# Designing a nanobody against Mini-ribonuclease 3

The target is Mini-ribonuclease 3, or possibly one domain of it. The site is a stretch of helices and adjoining loops that mixes hydrophobic, polar and charged side chains.

Target sequence: MKEYANQLSDRFCGADVKMLSPLVLAYLGDACFELYIRSRIVKDNSQLPPDKLHRLTVGFVRASSQSDIVHGIWDDLSEEERAVVKKGRNAKSGTSPKNADITQYRYATGFEALVGYLLLAGSNDRLMEILDMSYNQVGFDMDM

Starting nanobody (VHH): EVQLVESGGGLVQAGGSLRLSCVASGITIAGRSMAWYRQPPGNERDWVATIQGKFGVEADSVKGRFTVSRDNAKNTLYLQMNSLEPEDTATYYCWDNPDQIWGQGTLVTVSS

In silico complex, binder last:
């Protein structure tokens, strides 16, 4: 993960990541978080068929879980990181889930924007810290 | 030392329910990948259910009849078994994936 993230951030060398749309950051962050979670799930459950691996993964990556993560780790975020989350949470999207909790969806977008930001900014040690904290937040069912 | 002790097995009529427990010592089970397996008489162990974090998955053969869960405060893994069928007759084992440790098993017999 970290070595691959290094190569991705090198491709954005000279780009102003802070000027990217929070929805674009969330677009990348969604993929990054899913890859991280899938890797964790496969490590512990390599004998399970893919449909069962997928179901475990969905539990970690769904919007309600991502919203819980943001609320659980909020005090551990820097002011810059909180600003990224807020921009993603507040970003206007042309699509909102009509049957889902809109607040959870917005916080999930904020979380994904943070992940995408850290990935593209090349903040790889911090990225891994945030990903590990996020896993623990959902995996241990710790309420905030 | 890591030890897993299953309980809750017994004889039950088809259609009945049982809840199996697996009490762990020597580890804290919160967040860990843990599973239930079963070994029908004369057969190999088959995967039944896995929990990782708070999310469980069950084998298709138990089609929403079985649910894996855990109580972190009691350091205990559960298997809720509903609508039991004679084909569910087996010795049920708790499995700790990271340390690859089995429990001793608890026998479940489902009569017609």
């Amino acid at each position: 993960m970290k070595e691959y993230a290094n190569q991705l951030s090198d491709r954005f060398c000279g780009a102003d990541v802070k000027m990217l749309s929070p929805l674009v950051l969330a677009y990348l962050g969604d993929a990054c978080f899913e890859l991280y979670i899938r890797s964790r799930i496969v490590k512990d459950n390599s004998q399970l068929p893919p449909d069962k691996l997928h179901r475990l993964t969905v539990g970690f990556v769904r919007a309600s879980s991502q919203s819980d993560i943001v609320h659980g780790i909020w005090d551990d975020l820097s002011e810059e990181e909180r600003a990224v989350v807020k921009k993603g949470r507040n970003a206007k999207s042309g699509t909102s889930p009509k049957n889902a909790d809109i607040t959870q969806y917005r916080y999930a977008t904020g979380f994904e924007a943070l992940v995408g930001y850290l990935l593209l900014a090349g903040s790889n040690d911090r990225l891994m810290e945030i990903l590990d904290m996020s896993y623990n937040q959902v995996g241990f069912d710790m309420d905030m | 030392e890591v030890q897993l002790v299953e309980s809750g097995g017994g004889l039950v009529q088809a259609g009945g329910s049982l809840r199996l427990s697996c009490v762990a010592s020597g580890i804290t089970i919160a967040g860990r990948s843990m599973a239930w397996y079963r070994q029908p008489p004369g057969n190999e162990r088959d995967w039944v259910a896995t929990i990782q974090g708070k999310f469980g998955v069950e084998a298709d053969s138990v089609k929403g009849r079985f649910t894996v869960s855990r109580d972190n405060a009691k350091n205990t893994l559960y298997l809720q078994m509903n609508s039991l069928e004679p084909e569910d007759t087996a010795t049920y084992y708790c499995w700790d994936n990271p340390d690859q440790i089995w429990g001793q098993g608890t026998l479940v017999t489902v009569s017609s």

All structures and outcomes here are computed, so "better" and "worse" describe predictions rather than measured affinities. Numbering runs sequentially along each chain, without an antibody scheme.

Initially, the binder's CDR2 sets F55 against target G59, F60 and V138, and V57 against target K52, R55 and L56. Binder Q52 hydrogen-bonds to target D44, N45 and Y135, while binder W47 and T50 cover target L48. Each round modifies the parent, the best design so far.

## Round 1: T50P/F55M

Q: Would T50P/F55M tighten or loosen the predicted grip on the target?

A: Loosen it, greatly. These CDR2 positions contact target L48 and the patch around target F60 in the parent, but the variant cannot be placed reliably. Proline could distort the backbone, although this pair alone cannot show which substitution is responsible.

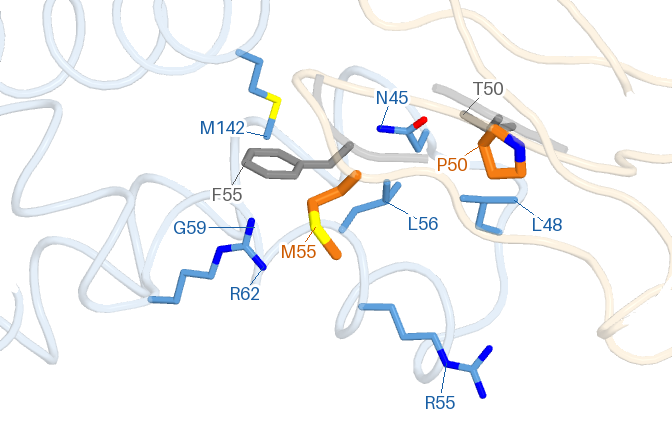
T50P/F55M near target L48, L56 and G59, with old side chains gray, new ones orange and target residues blue. Here and below, any dashes link polar atoms that lie close in one sampled model; some don't hold up in repeat predictions, and the text doesn't count them.

## Round 2: S33R/T50S

Q: Is the S33R/T50S variant predicted to bind more tightly than the parent?

A: No, far less tightly. In the parent, CDR1's S33 touches target D44 and hydrogen-bonds to target N45. The variant has no dependable binding geometry. Arginine may be too bulky here, or serine may cover target L48 less well than threonine.

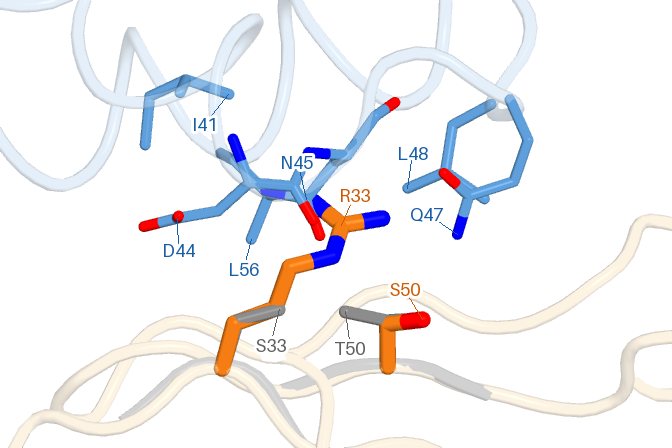
S33R/T50S overlaid on the parent's pose, beside target D44, N45 and L48.

## Round 3: F55I/E58Q

Q: I only have budget for variants predicted to improve binding. Does F55I/E58Q qualify?

A: It doesn't; predicted binding is about flat. In CDR2, I55 keeps target G59 and trades target F60 and V138 for L56. Binder residue 58 still bonds to target K52 through its backbone, which needs no particular side chain. Binder K54 gains a contact while S33 and Q52 lose some, perhaps evening things out.

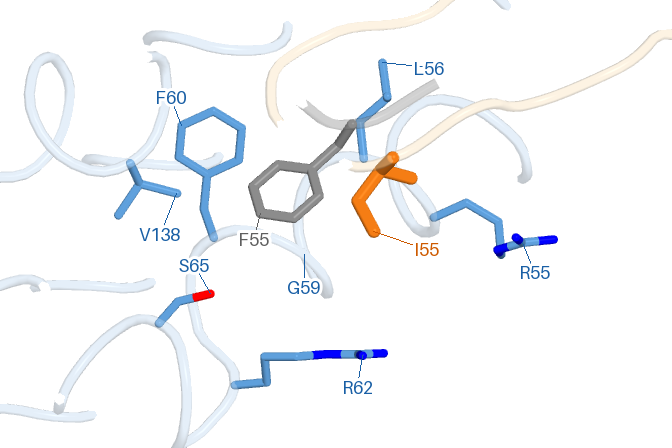
F55I among target L56, G59, F60 and V138.

## Round 4: T28R

Q: Would T28R strengthen or weaken the modelled hold?

A: Neither, likely. At this CDR1 position, both threonine and arginine lack any consistent contact with the target, so the added charge has no evident partner.

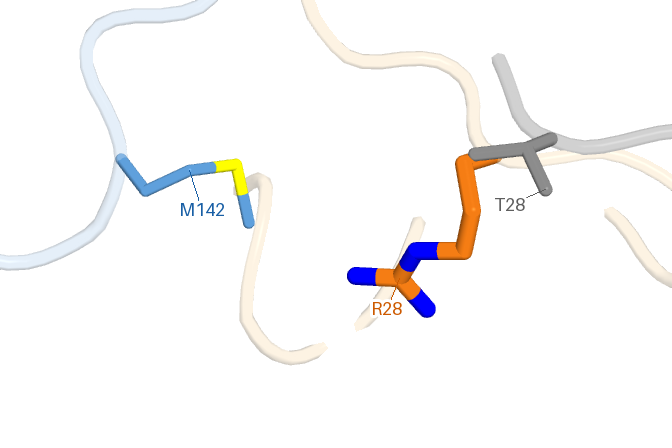
T28R shown with target M142.

## Round 5: V57N

Q: Should the V57N variant bind more tightly than the parent?

A: No, it is predicted to bind much less tightly. Binder V57 rests against target K52, R55 and L56, whereas the variant finds no convincing placement. Lysine and arginine have hydrocarbon stems, so this patch probably suits valine better than a polar amide.

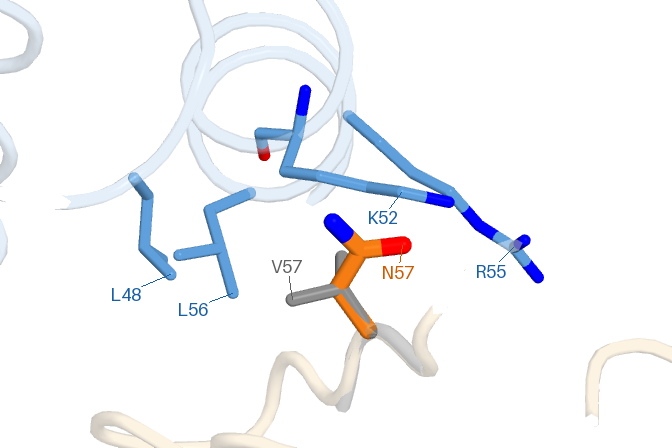
V57N superimposed on the parent's pose, near target K52, R55 and L56.

## Round 6: F55L/E58R

Q: If only predicted improvements make the budget, does F55L/E58R qualify?

A: It doesn't; predicted binding goes down. Binder L55 only grazes target R55, L56 and G59, giving up the ring's contacts with target F60 and V138. The binder shifts, and its S33 and Q52 lose packing. Binder R58 retains the backbone bond to target K52 but may also repel that lysine. Either substitution could be at fault.

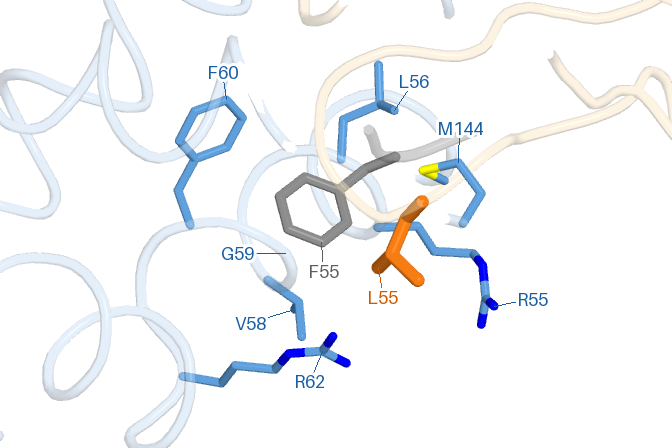
F55L beside target R55, L56, G59 and F60.

## Round 7: F55M

Q: Would F55M alone tighten or loosen the predicted grip?

A: Tighten it, and F55M is carried forward. Binder M55 lies along target R55, L56 and G59, leaving target F60 and V138. Its flexible, unbranched chain may follow the helix better than a ring does. Binder K54 now reaches target V138 and framework N72 bonds to the backbone of target G139, although binder T50 eases off target L48. In hindsight, T50P is the likely problem in round 1.

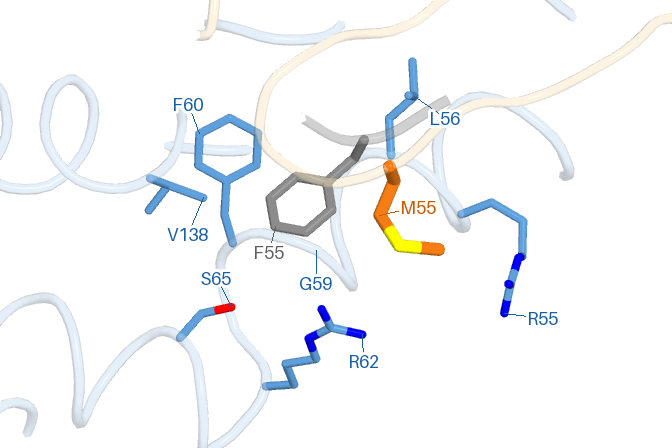
F55M alongside target R55, L56 and G59.

## Round 8: T28R/G31R

Q: Is the T28R/G31R variant expected to bind more tightly than the parent?

A: Yes, more tightly, and both substitutions join the parent. In CDR1, G31 only brushes target G139, while R31 reaches target N136 and F140 as binder A30 leaves that phenylalanine. Binder R28 still has no steady partner and is neutral in round 4, so G31R probably supplies the gain.

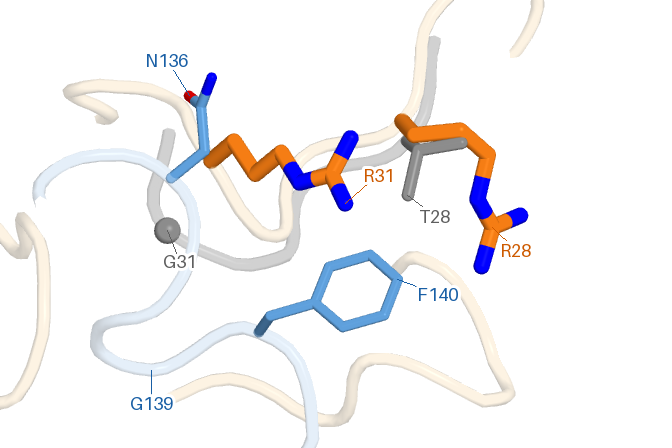
T28R/G31R with target N136, G139 and F140.

## Round 9: T50M/V57F

Q: My budget covers only predicted gains. Does T50M/V57F qualify?

A: It doesn't; predicted binding drops sharply. Binder M50 meets target L48 more fully than threonine does, and binder F57 trades target K52 for R55. The pose changes, adding contacts around target G139 to M142, but binder Q52 loses target I41, D44 and F60. The larger side chains may together pry the centre of the interface apart.

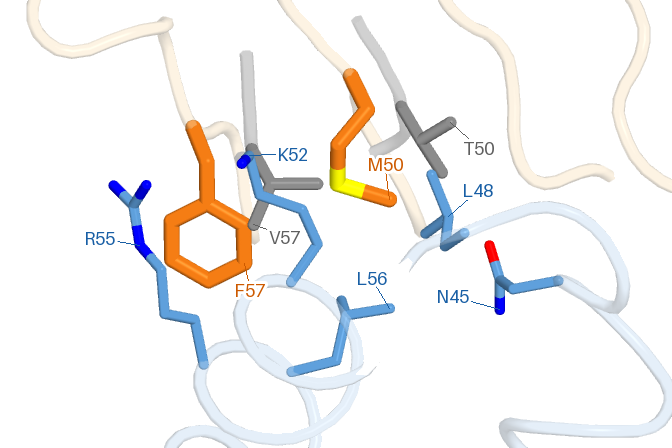
T50M/V57F near target L48, K52, R55 and L56.

## Round 10: G53Y

Q: Would G53Y tighten or loosen the computed grip?

A: Tighten it, so G53Y is kept. This CDR2 glycine only skims the target, whereas tyrosine rests on target F60 and I69, plausibly covering unused hydrophobic surface. The binder resettles: its R31 leaves target F140 and gains target S134 and Q137, and framework Y37 hydrogen-bonds to target Q47. Binder S33 and Q52 give up some packing.

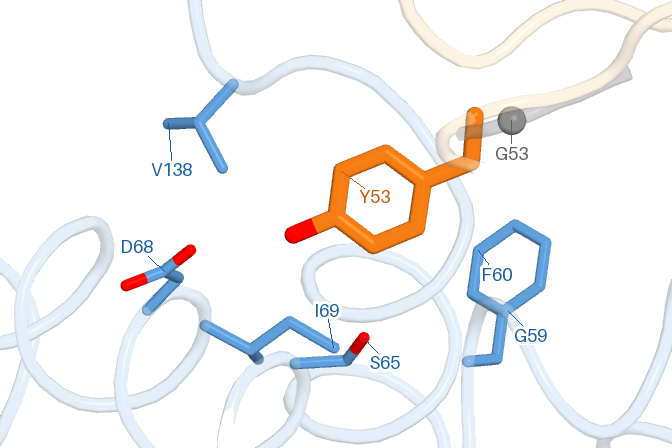
G53Y beside target F60, I69 and V138.

## Round 11: K54P/M55I

Q: Is the K54P/M55I variant predicted to bind more tightly than the parent?

A: No, far less tightly. In this parent, CDR2's K54 contacts target G59 and S65 and forms a salt bridge with target D68. Proline touches target G59 and R62 but has no charge, and binder Y53 loses target I69. Binder I55 keeps methionine's partners, which casts suspicion on K54P without isolating it.

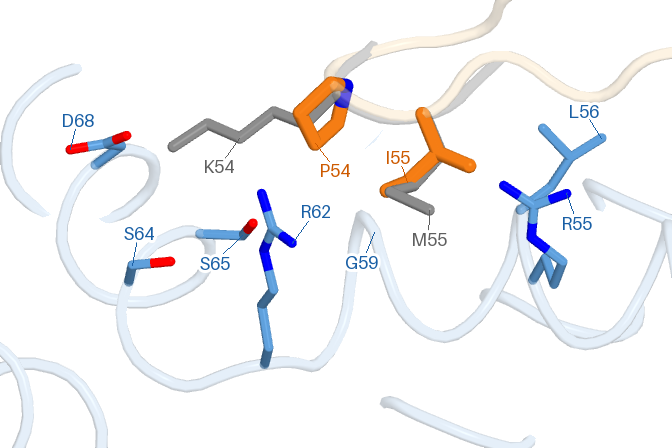
K54P/M55I with target L56, G59, R62 and D68.

## Round 12: A30T/N97Q

Q: I can only afford predicted improvements. Does A30T/N97Q qualify?

A: It doesn't; predicted binding is roughly unchanged. CDR1's residue 30 makes only glancing contact with target Q137 either way. In CDR3, Q97 stays against target D44 but loses asparagine's hydrogen bond to that residue's backbone, and binder Q52 loses packing with target Y135. These losses appear tolerable.

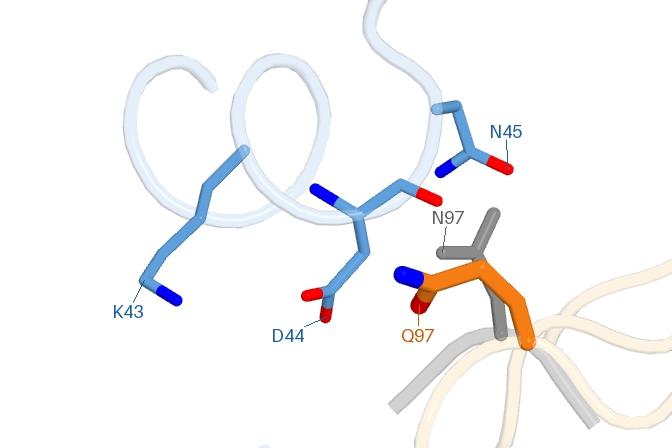
N97Q near target K43, D44 and N45.

## Round 13: N97V

Q: Would N97V strengthen or weaken the predicted hold?

A: Weaken it. Valine loses the hydrogen bond and most of the contact with target D44, and binder Y37 loses its bond to target Q47. Since round 12 tolerates losing the D44 bond, a branched hydrophobic group may simply sit poorly beside this acidic residue.

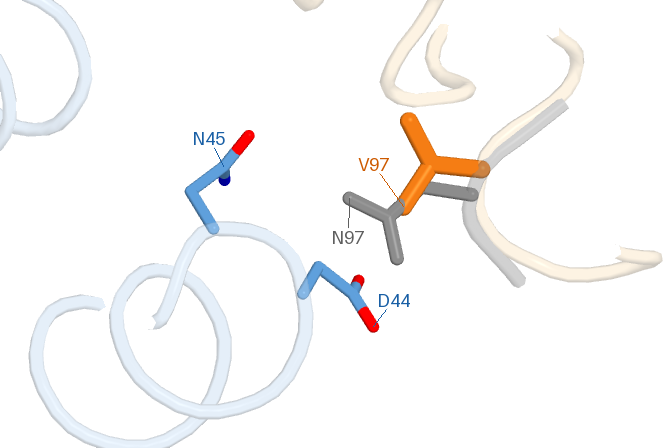
N97V beside target D44 and N45.

## Round 14: K54Y

Q: Is the K54Y variant expected to bind more tightly than the parent?

A: No, much less tightly. Tyrosine contacts target R62 and S65 but replaces the salt bridge to target D68 with a hydrogen bond. Binder Y53 gains packing, while binder R31 loses its bonds to target S134 and N136. Together with round 11, this suggests that the positive charge at binder position 54 matters.

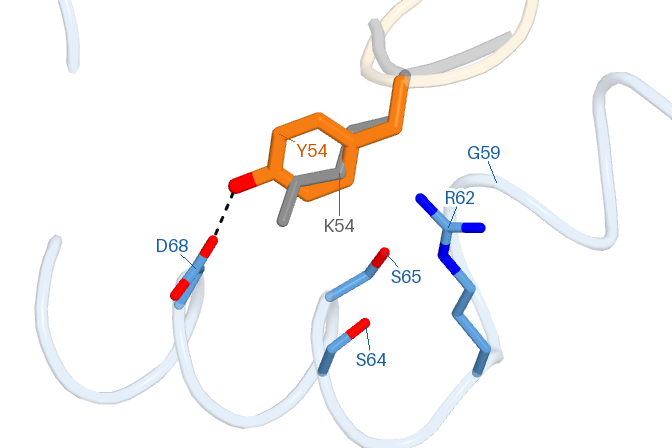
K54Y among target R62, S65 and D68.

## Round 15: R31V/N97G

Q: With a budget reserved for predicted gains, does R31V/N97G qualify?

A: It qualifies; predicted binding goes up, and both substitutions are kept. Binder V31 gives up arginine's bonds to the target backbone and nestles against target Q137 and M142. Binder A30 also reaches target M142, and binder Y53 leaves target I69 and hydrogen-bonds to target Q137. Binder G97 hardly meets target D44, though it may avoid the poor fit suspected for V97. The two contributions cannot be separated.

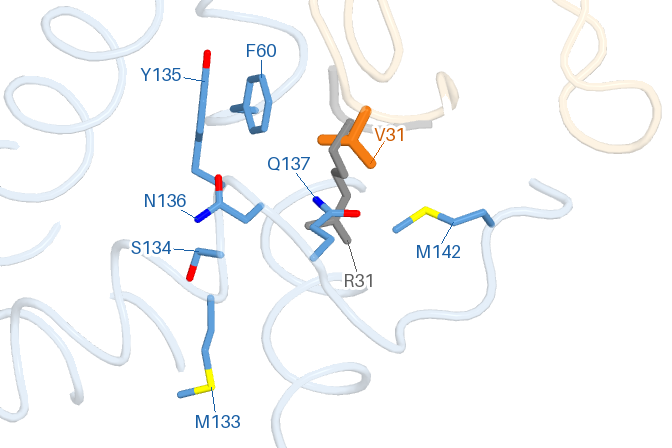
R31V with target S134, N136, Q137 and M142.

## Round 16: V31N/T50W

Q: Would V31N/T50W tighten or loosen the modelled grip?

A: Loosen it, severely. The parent's V31 contacts target Q137 and M142, and its T50 contacts target L48, but the variant yields no trustworthy arrangement. Tryptophan may crowd the leucine, asparagine may suit the methionine poorly, or both.

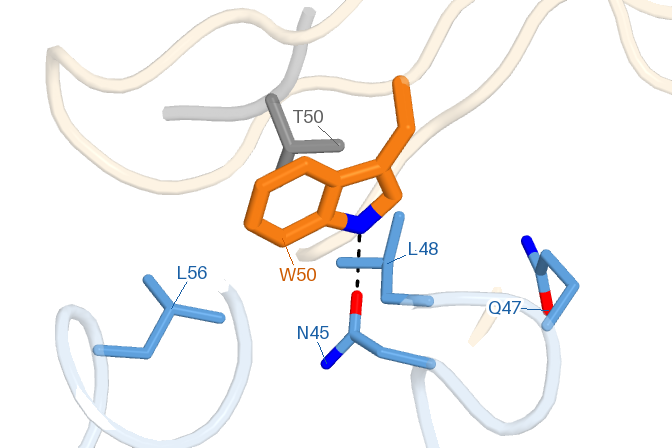
T50W overlaid on the parent's pose, near target N45, L48 and L56.

## The resulting design

The best design comes from round 15. It carries T28R/G31V/G53Y/F55M/N97G relative to the start, and its confidently modelled interface is predicted to be far better.

Final sequence: EVQLVESGGGLVQAGGSLRLSCVASGIRIAVRSMAWYRQPPGNERDWVATIQYKMGVEADSVKGRFTVSRDNAKNTLYLQMNSLEPEDTATYYCWDGPDQIWGQGTLVTVSS

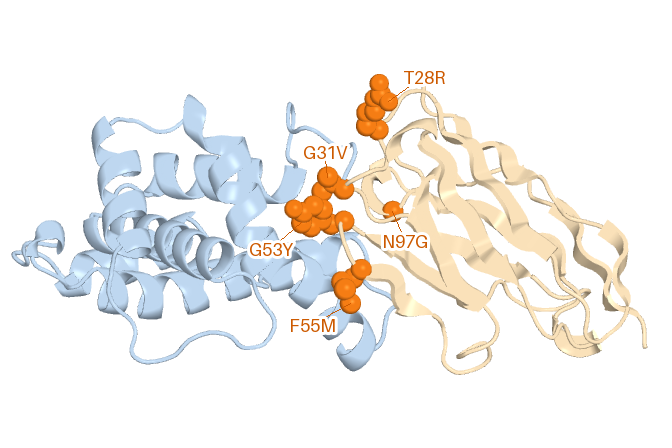
The whole final complex, with the target pale blue, the binder pale orange and side chains that differ from the start as orange spheres.

## What this target wants from a binder

The predictions favor an interface centred on CDR2. At binder position 53, they favor tyrosine, which covers target G59 and F60 and bonds to target Q137. With that tyrosine present, position 54 does best as lysine, paired with target D68. Flexible methionine at binder position 55 and compact valine at 57 suit the helix around target R55 and L56.

Around this core, binder S33 and Q52 hydrogen-bond to target N45, binder W47 and T50 cover target L48, and binder D60 and the E58 backbone hold target K52. These contacts appear in both the starting and final designs, though none is tested alone. At the edges, the favored combination is binder V31 against target Q137 and M142 with glycine at binder position 97. Binder R28 appears to be a passenger.

The predictions argue against removing the charge at binder position 54, putting a polar amide at 57, or putting valine at 97. Branched side chains at binder position 55 bring no gain in the pairs tried. Binder T50 is best left alone: every variant that replaces it fares far worse, although each also carries a second substitution.